Designing a Minibinder Against a Mycobacterial Mammalian Cell Entry Protein

We start with a 64-residue minibinder that lays one helix against its target, a mammalian cell entry protein from Mycobacterium, while neighbouring strands and loops touch the edges of the site.

Target sequence: MRPRWLRRPGRTGLAAMAAAVVGCGSLGASGYLVWHHRTVAHQQQRAAEFAAAARQGAITLMSIDATKAREDVQRIIDSTTGAFKGGMLIAADDLVQSVEQSRVSTKATVQGVAVQSMTDDSAVVLVAARAEVANPEANPGPNSGKETLAPRSWRIVMTLQRDGGQLKVAKVEALP

Starting binder: EKEYKMSYEDFKSFKTFFAMLAGFKLVREYKGDGDYIVYEFENDNKTLYFYYNEDTQTFKFELV

Predicted structure:
Amino acid sequence: MRPRWLRRPGRTGLAAMAAAVVGCGSLGASGYLVWHHRTVAHQQQRAAEFAAAARQGAITLMSIDATKAREDVQRIIDSTTGAFKGGMLIAADDLVQSVEQSRVSTKATVQGVAVQSMTDDSAVVLVAARAEVANPEANPGPNSGKETLAPRSWRIVMTLQRDGGQLKVAKVEALP
Amino acid sequence: EKEYKMSYEDFKSFKTFFAMLAGFKLVREYKGDGDYIVYEFENDNKTLYFYYNEDTQTFKFELV
Repeated sequence: MRPRWLRRPGRTGLAAMAAAVVGCGSLGASGYLVWHHRTVAHQQQRAAEFAAAARQGAITLMSIDATKAREDVQRIIDSTTGAFKGGMLIAADDLVQSVEQSRVSTKATVQGVAVQSMTDDSAVVLVAARAEVANPEANPGPNSGKETLAPRSWRIVMTLQRDGGQLKVAKVEALP
Repeated sequence: EKEYKMSYEDFKSFKTFFAMLAGFKLVREYKGDGDYIVYEFENDNKTLYFYYNEDTQTFKFELV
């Protein structure tokens, strides 16, 4: 009573094979999409980590209170690594004295960051920052035209490296 | 009269850092005596000099 082709698994078997192909294709496509999304999310998370570290590093490097110069210079040194840290350590005492004698204080904010390149343990980050410089000797006499601190804009290229599980500043260069 | 040993690339980072910290602006760069390159920075009140010697890879600085 089967006038047709005697083929293989019959009609139920053919439908089962078609359902299996559709099911496997759907699972494969779903697995690929999940894997791809997770890979992109990990890269975005690393870039955000480097951007946050660059923001904090710039604030640390550009913020100093002349009345706490030794403490602030030490905090700056602790945020650095590599040969840059070595240079800072060698000149630390003279840097502290220079800041104390100048009586200049700076306070920085970060306007923006952009990760240029990264590896697992390092990054090059562009940072746009503004610094306000306070100098108590800038206000002579009563009722003279007092100048508020004029903000100065900096565009810097910051190199970060992981040191002891923390991201630290290895190099800094100013852009024109 | 302290001199510090530092490669030129590291000196550039240190010089840049110091200028950022104290609001100094580079106003002149020239050759000085004794094979020093002189970097002169100014802010509202003070002048900062960096002297770099390429042959010895040393620098010194002075706040006036």

Every structure here is computed, and every gain or loss in binding is a model's prediction about the interface, not a measurement.

The binder's helix presents Phe14, Phe17, Phe18, Met20 and Leu21 to a largely hydrophobic surface that includes the target's Met62, Ile64, Phe84, Met88, Leu95 and Trp154. On one flank, the binder's Lys2, Tyr4 and Phe61 gather around the target's Asp94. Elsewhere, the binder's Glu9 forms a salt bridge with the target's Lys171, and binder Lys25 lies against target Arg152. Each step alters the best design so far, which we call the incumbent.

1. Could K2Y strengthen binding? Result: No, binding likely stays level, and the incumbent remains. Lys2, in a binder loop, forms a salt bridge with the target's Asp94, whereas tyrosine finds no lasting partner. This particular bridge appears to be dispensable.

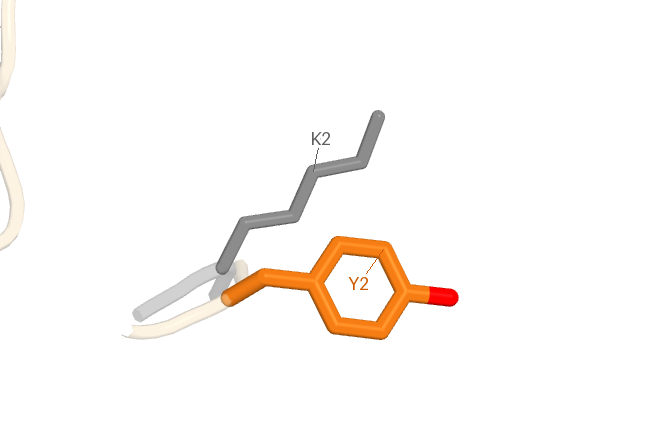
K2Y, with the old binder laid onto the new pose, in the close-up colours of gray for the old side chain, orange for the new and blue for target residues, none of which is near enough to draw here. The close-ups each come from a single predicted structure, whose polar contacts are dashed; the text counts only contacts that most of the models share.

2. What is the verdict on A22L? Result: Beneficial, by prediction, and this variant becomes the incumbent. Ala22, on the binder's helix, only grazes the target's Val104, Thr106 and Val133. Leucine reaches far enough to pack against the target's Ser102 and Val104, and the adjacent binder Leu21 gains contact with target Met62 and Ile76. The larger hydrophobic side chain probably fills space that alanine leaves empty.

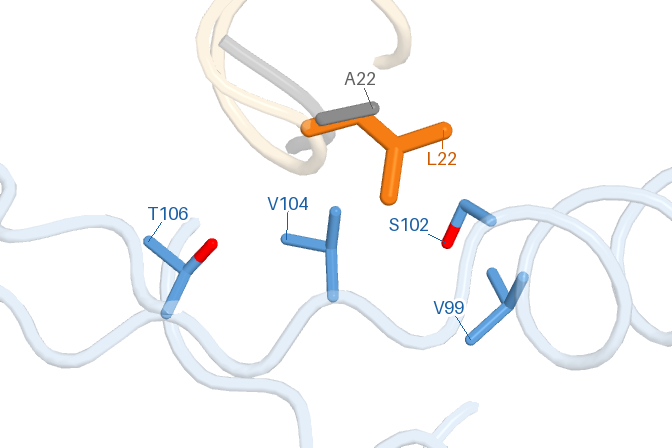
A22L beside the target's Val99, Ser102, Val104 and Thr106.

3. Do K2R, D10T and F61K together make a stronger binder than the incumbent, or a weaker one? Result: A much stronger one in the model, and all three changes carry forward. On a binder strand, Phe61 packs against the target's Asp94; lysine forms a salt bridge with it instead. Arg2 has no stable contact, and Thr10, on the helix, only brushes the target's Ala83, where aspartate packed. Giving a carboxylate a positive partner in place of an aromatic ring is an attractive explanation, but we cannot divide the credit among the changes.

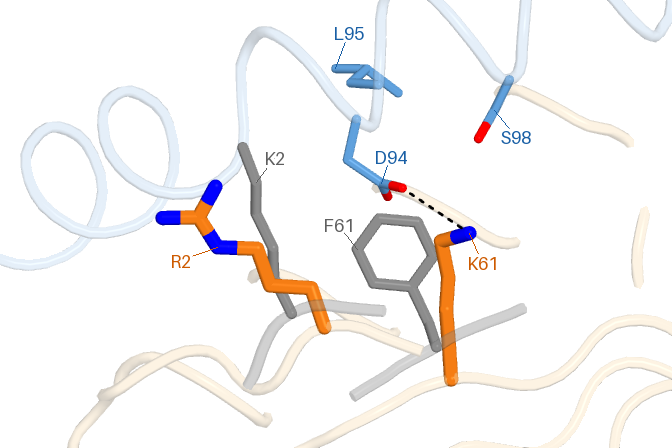
F61K and K2R, with the target's Asp94, Leu95 and Ser98.

4. Does the K46R variant bind more tightly than the incumbent? Result: No, predicted binding is essentially unchanged, so we keep lysine. In this binder loop, Lys46 forms a salt bridge with the target's Glu137. Arginine has the same charge but makes no persistent contact here, which suggests that the bridge is worth little.

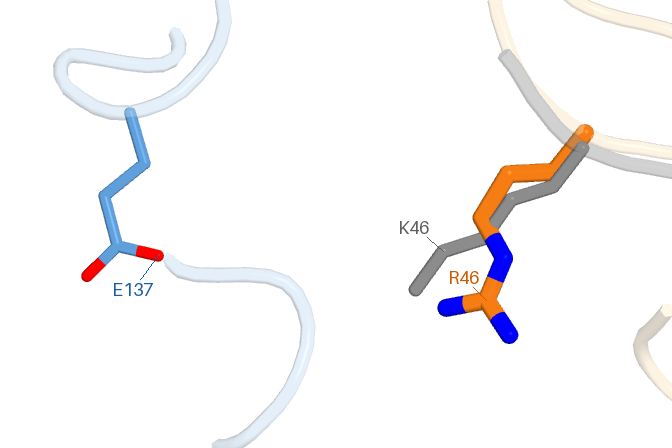
K46R near the target's Glu137.

5. After K5I and L21F, does the binder hold the target more or less tightly? Result: Far less tightly, the model suggests, and neither change is kept. Strand position 5 hardly touches the target's Ile90 with either side chain. On the helix, Leu21 packs against the target's Met62 and Ile64, and its backbone hydrogen-bonds to target Thr106. Phenylalanine keeps Ile64 and reaches the target's Ile76, Leu95 and Val99, but loses Met62 and the hydrogen bond. The bulky ring may unseat the helix, although K5I could share the blame.

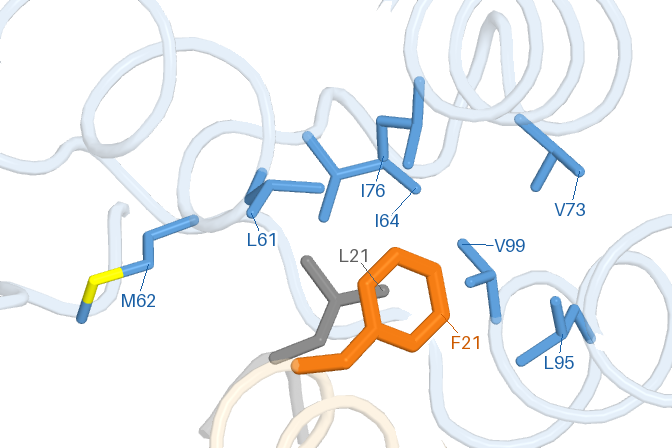
L21F among the target's Leu61, Met62, Ile64, Val73, Ile76, Leu95 and Val99.

6. Could M20I improve affinity? Result: No, binding is expected to stay level, and methionine stays. At this helix position, both side chains pack against the target's Met62, Trp154 and Ile156. The patch seems to accept a branched hydrophobic group as readily as a flexible one.

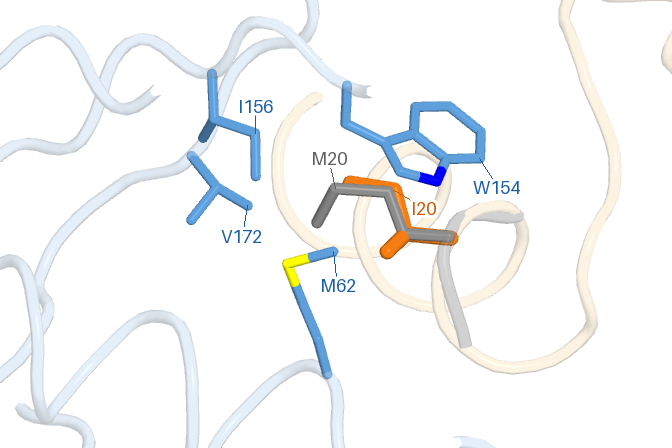
M20I with the target's Met62, Trp154, Ile156 and Val172.

7. How should we judge N45T? Result: Neutral in the prediction, so the incumbent stands. Asn45, in a binder loop, barely reaches the target's Glu137, while threonine packs against target Ala138. A small contact at the rim apparently adds little.

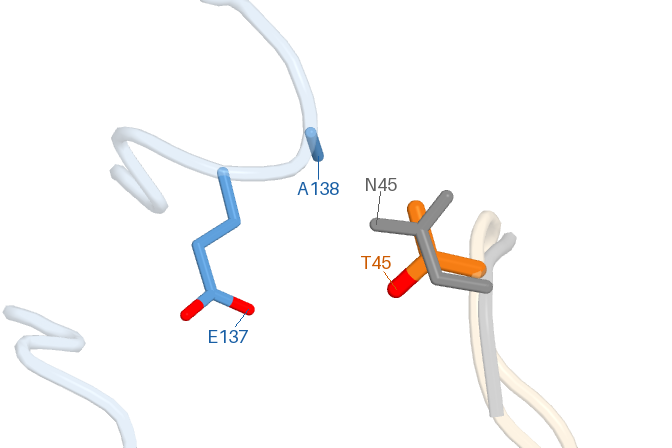
N45T beside the target's Glu137 and Ala138.

8. Is the variant with N43L and D44Q stronger or weaker? Result: Neither; it is predicted to bind equivalently and is set aside. The original loop residues only skim the target around Arg152. Both replacements pack against the target's Leu149, while binder Lys12 loses its salt bridge to target Glu173. The differences may offset each other, or each may simply be minor.

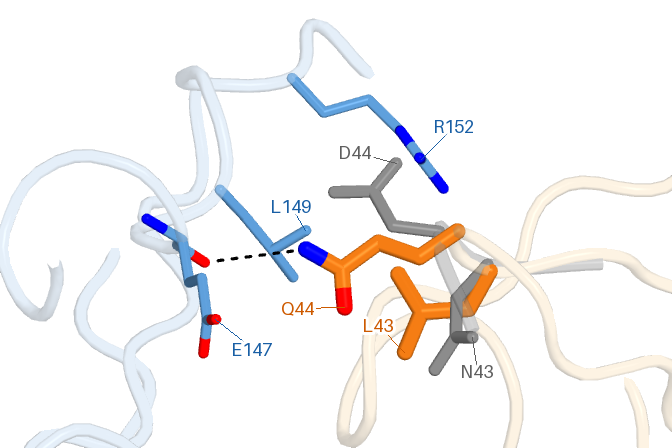
N43L and D44Q near the target's Glu147, Leu149 and Arg152.

9. With M6E, F18Y and F24L, is binding tighter than the incumbent's? Result: No, modelled binding is weaker, and the changes are dropped. Met6, on a binder strand, packs against the target's Gly87, which glutamate scarcely touches. On the helix, Tyr18 keeps phenylalanine's contact with the target's Leu95, but trades packing on target Ser98 for a hydrogen bond to Asp94. Loop position 24 just grazes the target's Trp154 either way. Adding polar groups where nonpolar ones packed may be the cost, though no change is tested alone.

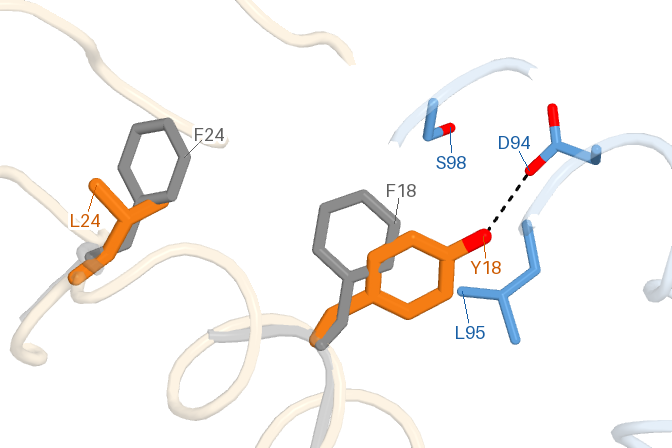
F18Y and F24L, with the target's Asp94, Leu95 and Ser98.

10. After F17V and K25E, does the binder grip more or less firmly? Result: More firmly, the prediction says, and this becomes the incumbent. Phe17, on the helix, packs against the target's Leu61, Ile76, Phe84, Met88 and Leu95; valine retains only Phe84. Meanwhile, binder Leu21 gains the target's Ser63 and Leu95, and binder Leu22 gains target Ser98. On a binder strand, Glu25 forms a salt bridge with the target's Arg152, which the like-charged lysine barely touched. The smaller valine may let the helix settle differently, and the charge reversal may help, but the two arrive together.

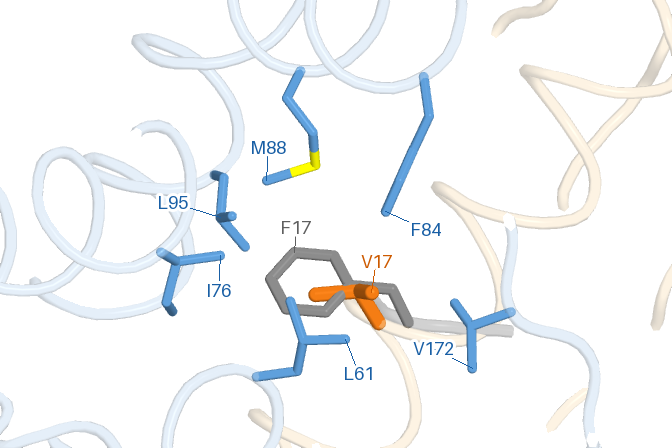
F17V with the target's Leu61, Ile76, Phe84, Met88, Leu95 and Val172.

11. Could M20I and N45T together boost binding? Result: No, it likely stays level, and we keep the incumbent. Ile20 preserves methionine's packing on the target's Met62 and Trp154. Thr45 hydrogen-bonds to the target's Glu137, and binder Lys46 forms a salt bridge with it. However, the binder's Thr16 and Val17 lose contact with target Glu173 and Phe84, respectively. Might gains in the loop be cancelling losses on the helix?

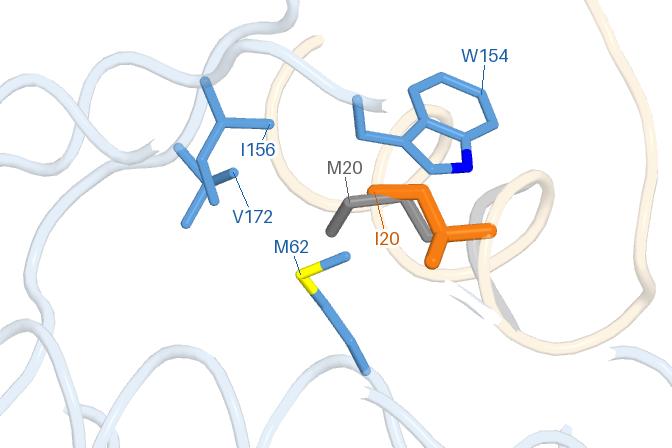
M20I among the target's Met62, Trp154, Ile156 and Val172.

12. What is the verdict on M20I alone in this incumbent? Result: Neutral, as computed, and it is not adopted. Isoleucine again packs on the target's Met62 and Trp154, and the same helix contacts disappear. Since those losses carry no evident penalty by themselves, they are unlikely to be masking a real gain from N45T.

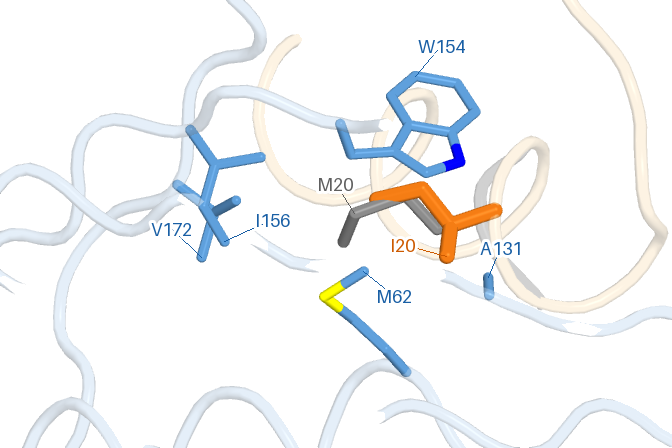
M20I with the target's Met62, Ala131, Trp154, Ile156 and Val172.

13. Do K12F and E25Q give a stronger binder or a weaker one? Result: Neither; predicted binding is equivalent, and the incumbent holds. Lys12, on the binder's helix, and Glu25 form salt bridges with the target's Glu173 and Arg152. Phenylalanine and glutamine replace those bridges with packing on the same partners. Neither bridge looks essential, so we should hesitate to credit step 10 to the Glu25 bridge alone.

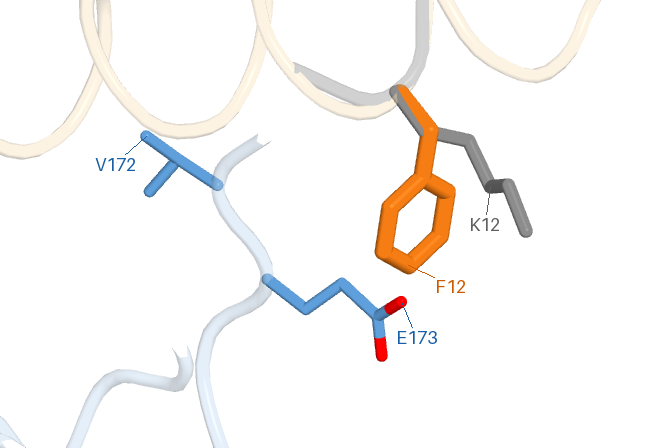
K12F beside the target's Val172 and Glu173.

14. Does the variant with N45T and Q57E bind more tightly? Result: No, modelled binding is about the same, and neither change carries forward. Thr45 improves on asparagine's glancing contact, hydrogen-bonding to the target's Glu137 and packing on it and Ala138. Strand position 57 makes no sustained contact as either residue. Again, a closer fit in this loop seems to count for little.

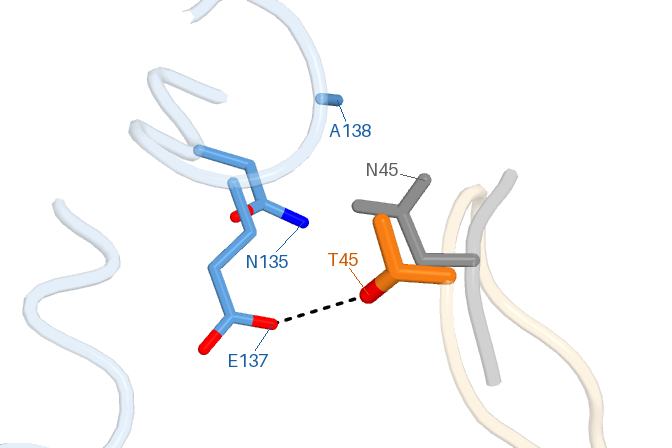
N45T near the target's Asn135, Glu137 and Ala138.

15. After M20I and K46R, is the hold tighter or looser? Result: Apparently neither; the prediction is unchanged, as is the incumbent. Ile20 matches methionine's contacts with the target's Met62 and Trp154, and loop position 46 has no steady partner as lysine or arginine. Both changes preserve the side chain's character, which probably explains the indifference.

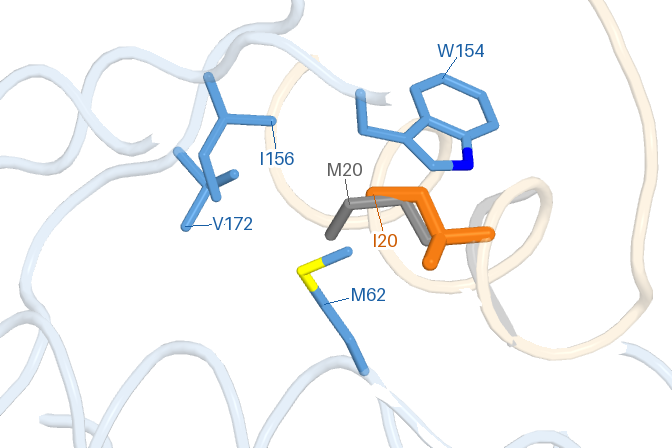
M20I against the target's Met62, Trp154, Ile156 and Val172.

16. Could M6L and K61Q raise affinity? Result: No, they likely reduce it sharply, and both are discarded. Leu6 packs on the target's Gly87 just as methionine does. Lys61 both packs against the target's Asp94 and forms a salt bridge with it, whereas neutral glutamine makes only faint contact. Binder Tyr4 regains a hydrogen bond to Asp94, evidently without compensating. Together with step 3, this points to the positive charge at position 61, although neither step isolates it.

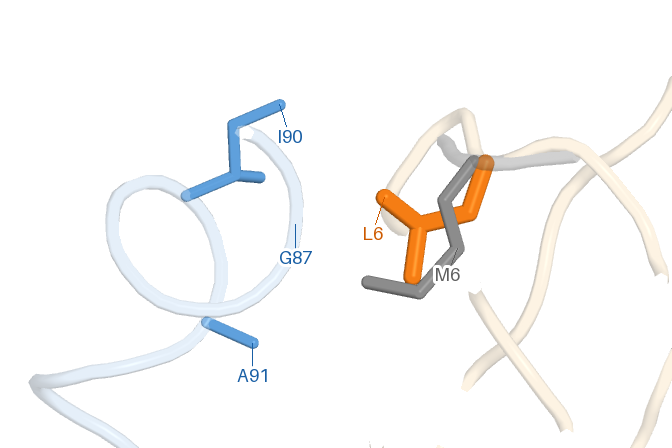
M6L beside the target's Gly87, Ile90 and Ala91.

17. How do we judge N45T with K46R? Result: Neutral, according to the model, so the incumbent remains. The original loop residues have little hold on the target. Now Thr45 hydrogen-bonds to the target's Glu137 and packs on Ala138, and Arg46 forms a salt bridge with Glu137. Such pairings at the rim may gain little because water already satisfies these groups well.

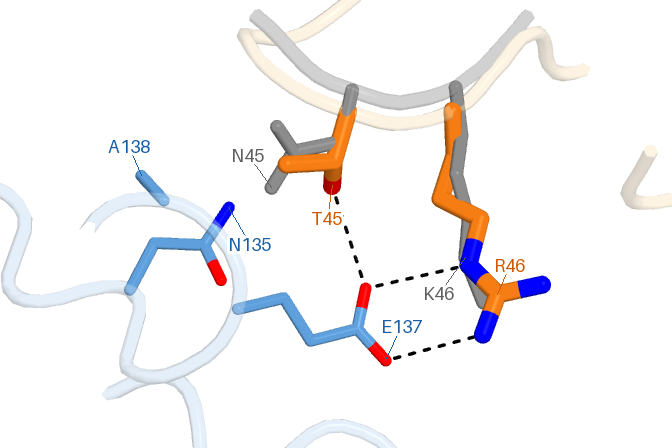
N45T and K46R with the target's Asn135, Glu137 and Ala138.

18. Is the variant with K12L and M20I stronger or weaker? Result: Neither; it is expected to bind equivalently and is not kept. Leu12 gives up lysine's salt bridge with the target's Glu173 and merely brushes target Val172, while Ile20 maintains the packing on target Met62 and Trp154. As in step 13, the charge at position 12 appears optional.

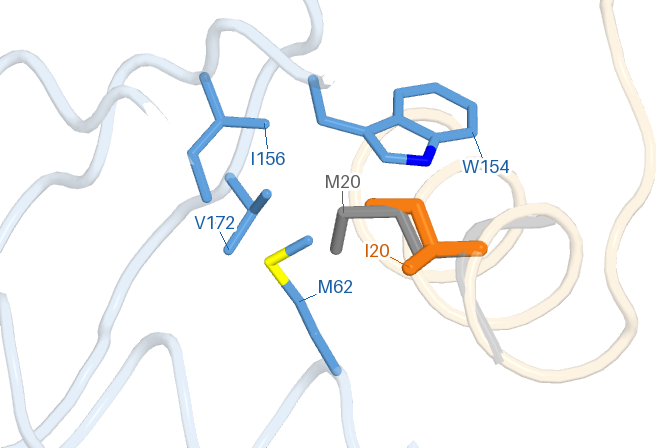
M20I shown with the target's Met62, Trp154, Ile156 and Val172.

The best design overall comes from step 10 and carries K2R, D10T, F17V, A22L, K25E and F61K. It is predicted to bind far better than the starting design, with a confidently modelled interface.

Final binder: EREYKMSYETFKSFKTVFAMLLGFELVREYKGDGDYIVYEFENDNKTLYFYYNEDTQTFKKELV

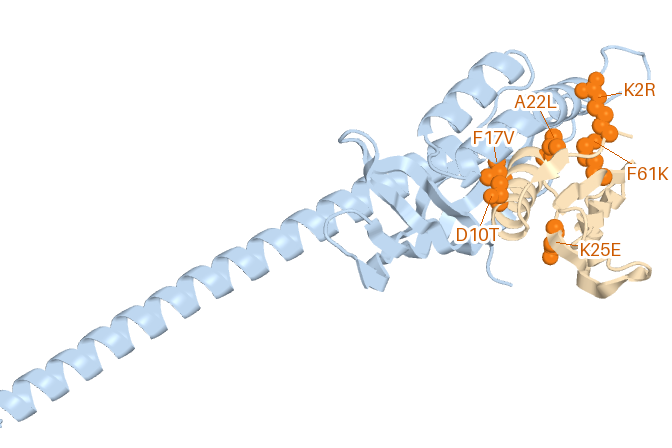
The final complex, with the target in pale blue, the binder in pale orange and side chains that differ from the start as orange spheres.

So what does this target want? The predictions favor a hydrophobic helix face, with binder Phe14 on the target's Met88 and Ala91, Phe18 on its Leu95 and Ser98, and methionine or isoleucine at binder position 20 on its Met62 and Trp154. Size seems to matter position by position: leucine beats alanine at 22, Leu21 fits around the target's Met62 and Ile64, and valine suffices at 17, at least alongside K25E. The backbones also take part, with binder Leu21 hydrogen-bonding to target Thr106 and binder Ser13 to the target's main chain at Val172.

On the flanks, the predictions favor lysine at binder position 61 facing the target's Asp94, with Tyr4 and Met6 packed nearby, and glutamate or glutamine at 25 facing the target's Arg152. The changes tried at binder positions 12 and 43 to 46 make little predicted difference. Be wary of removing the charge at 61, putting an aromatic ring at 21, or adding polarity at 6 and 18, remembering that each warning comes from changes made in combination.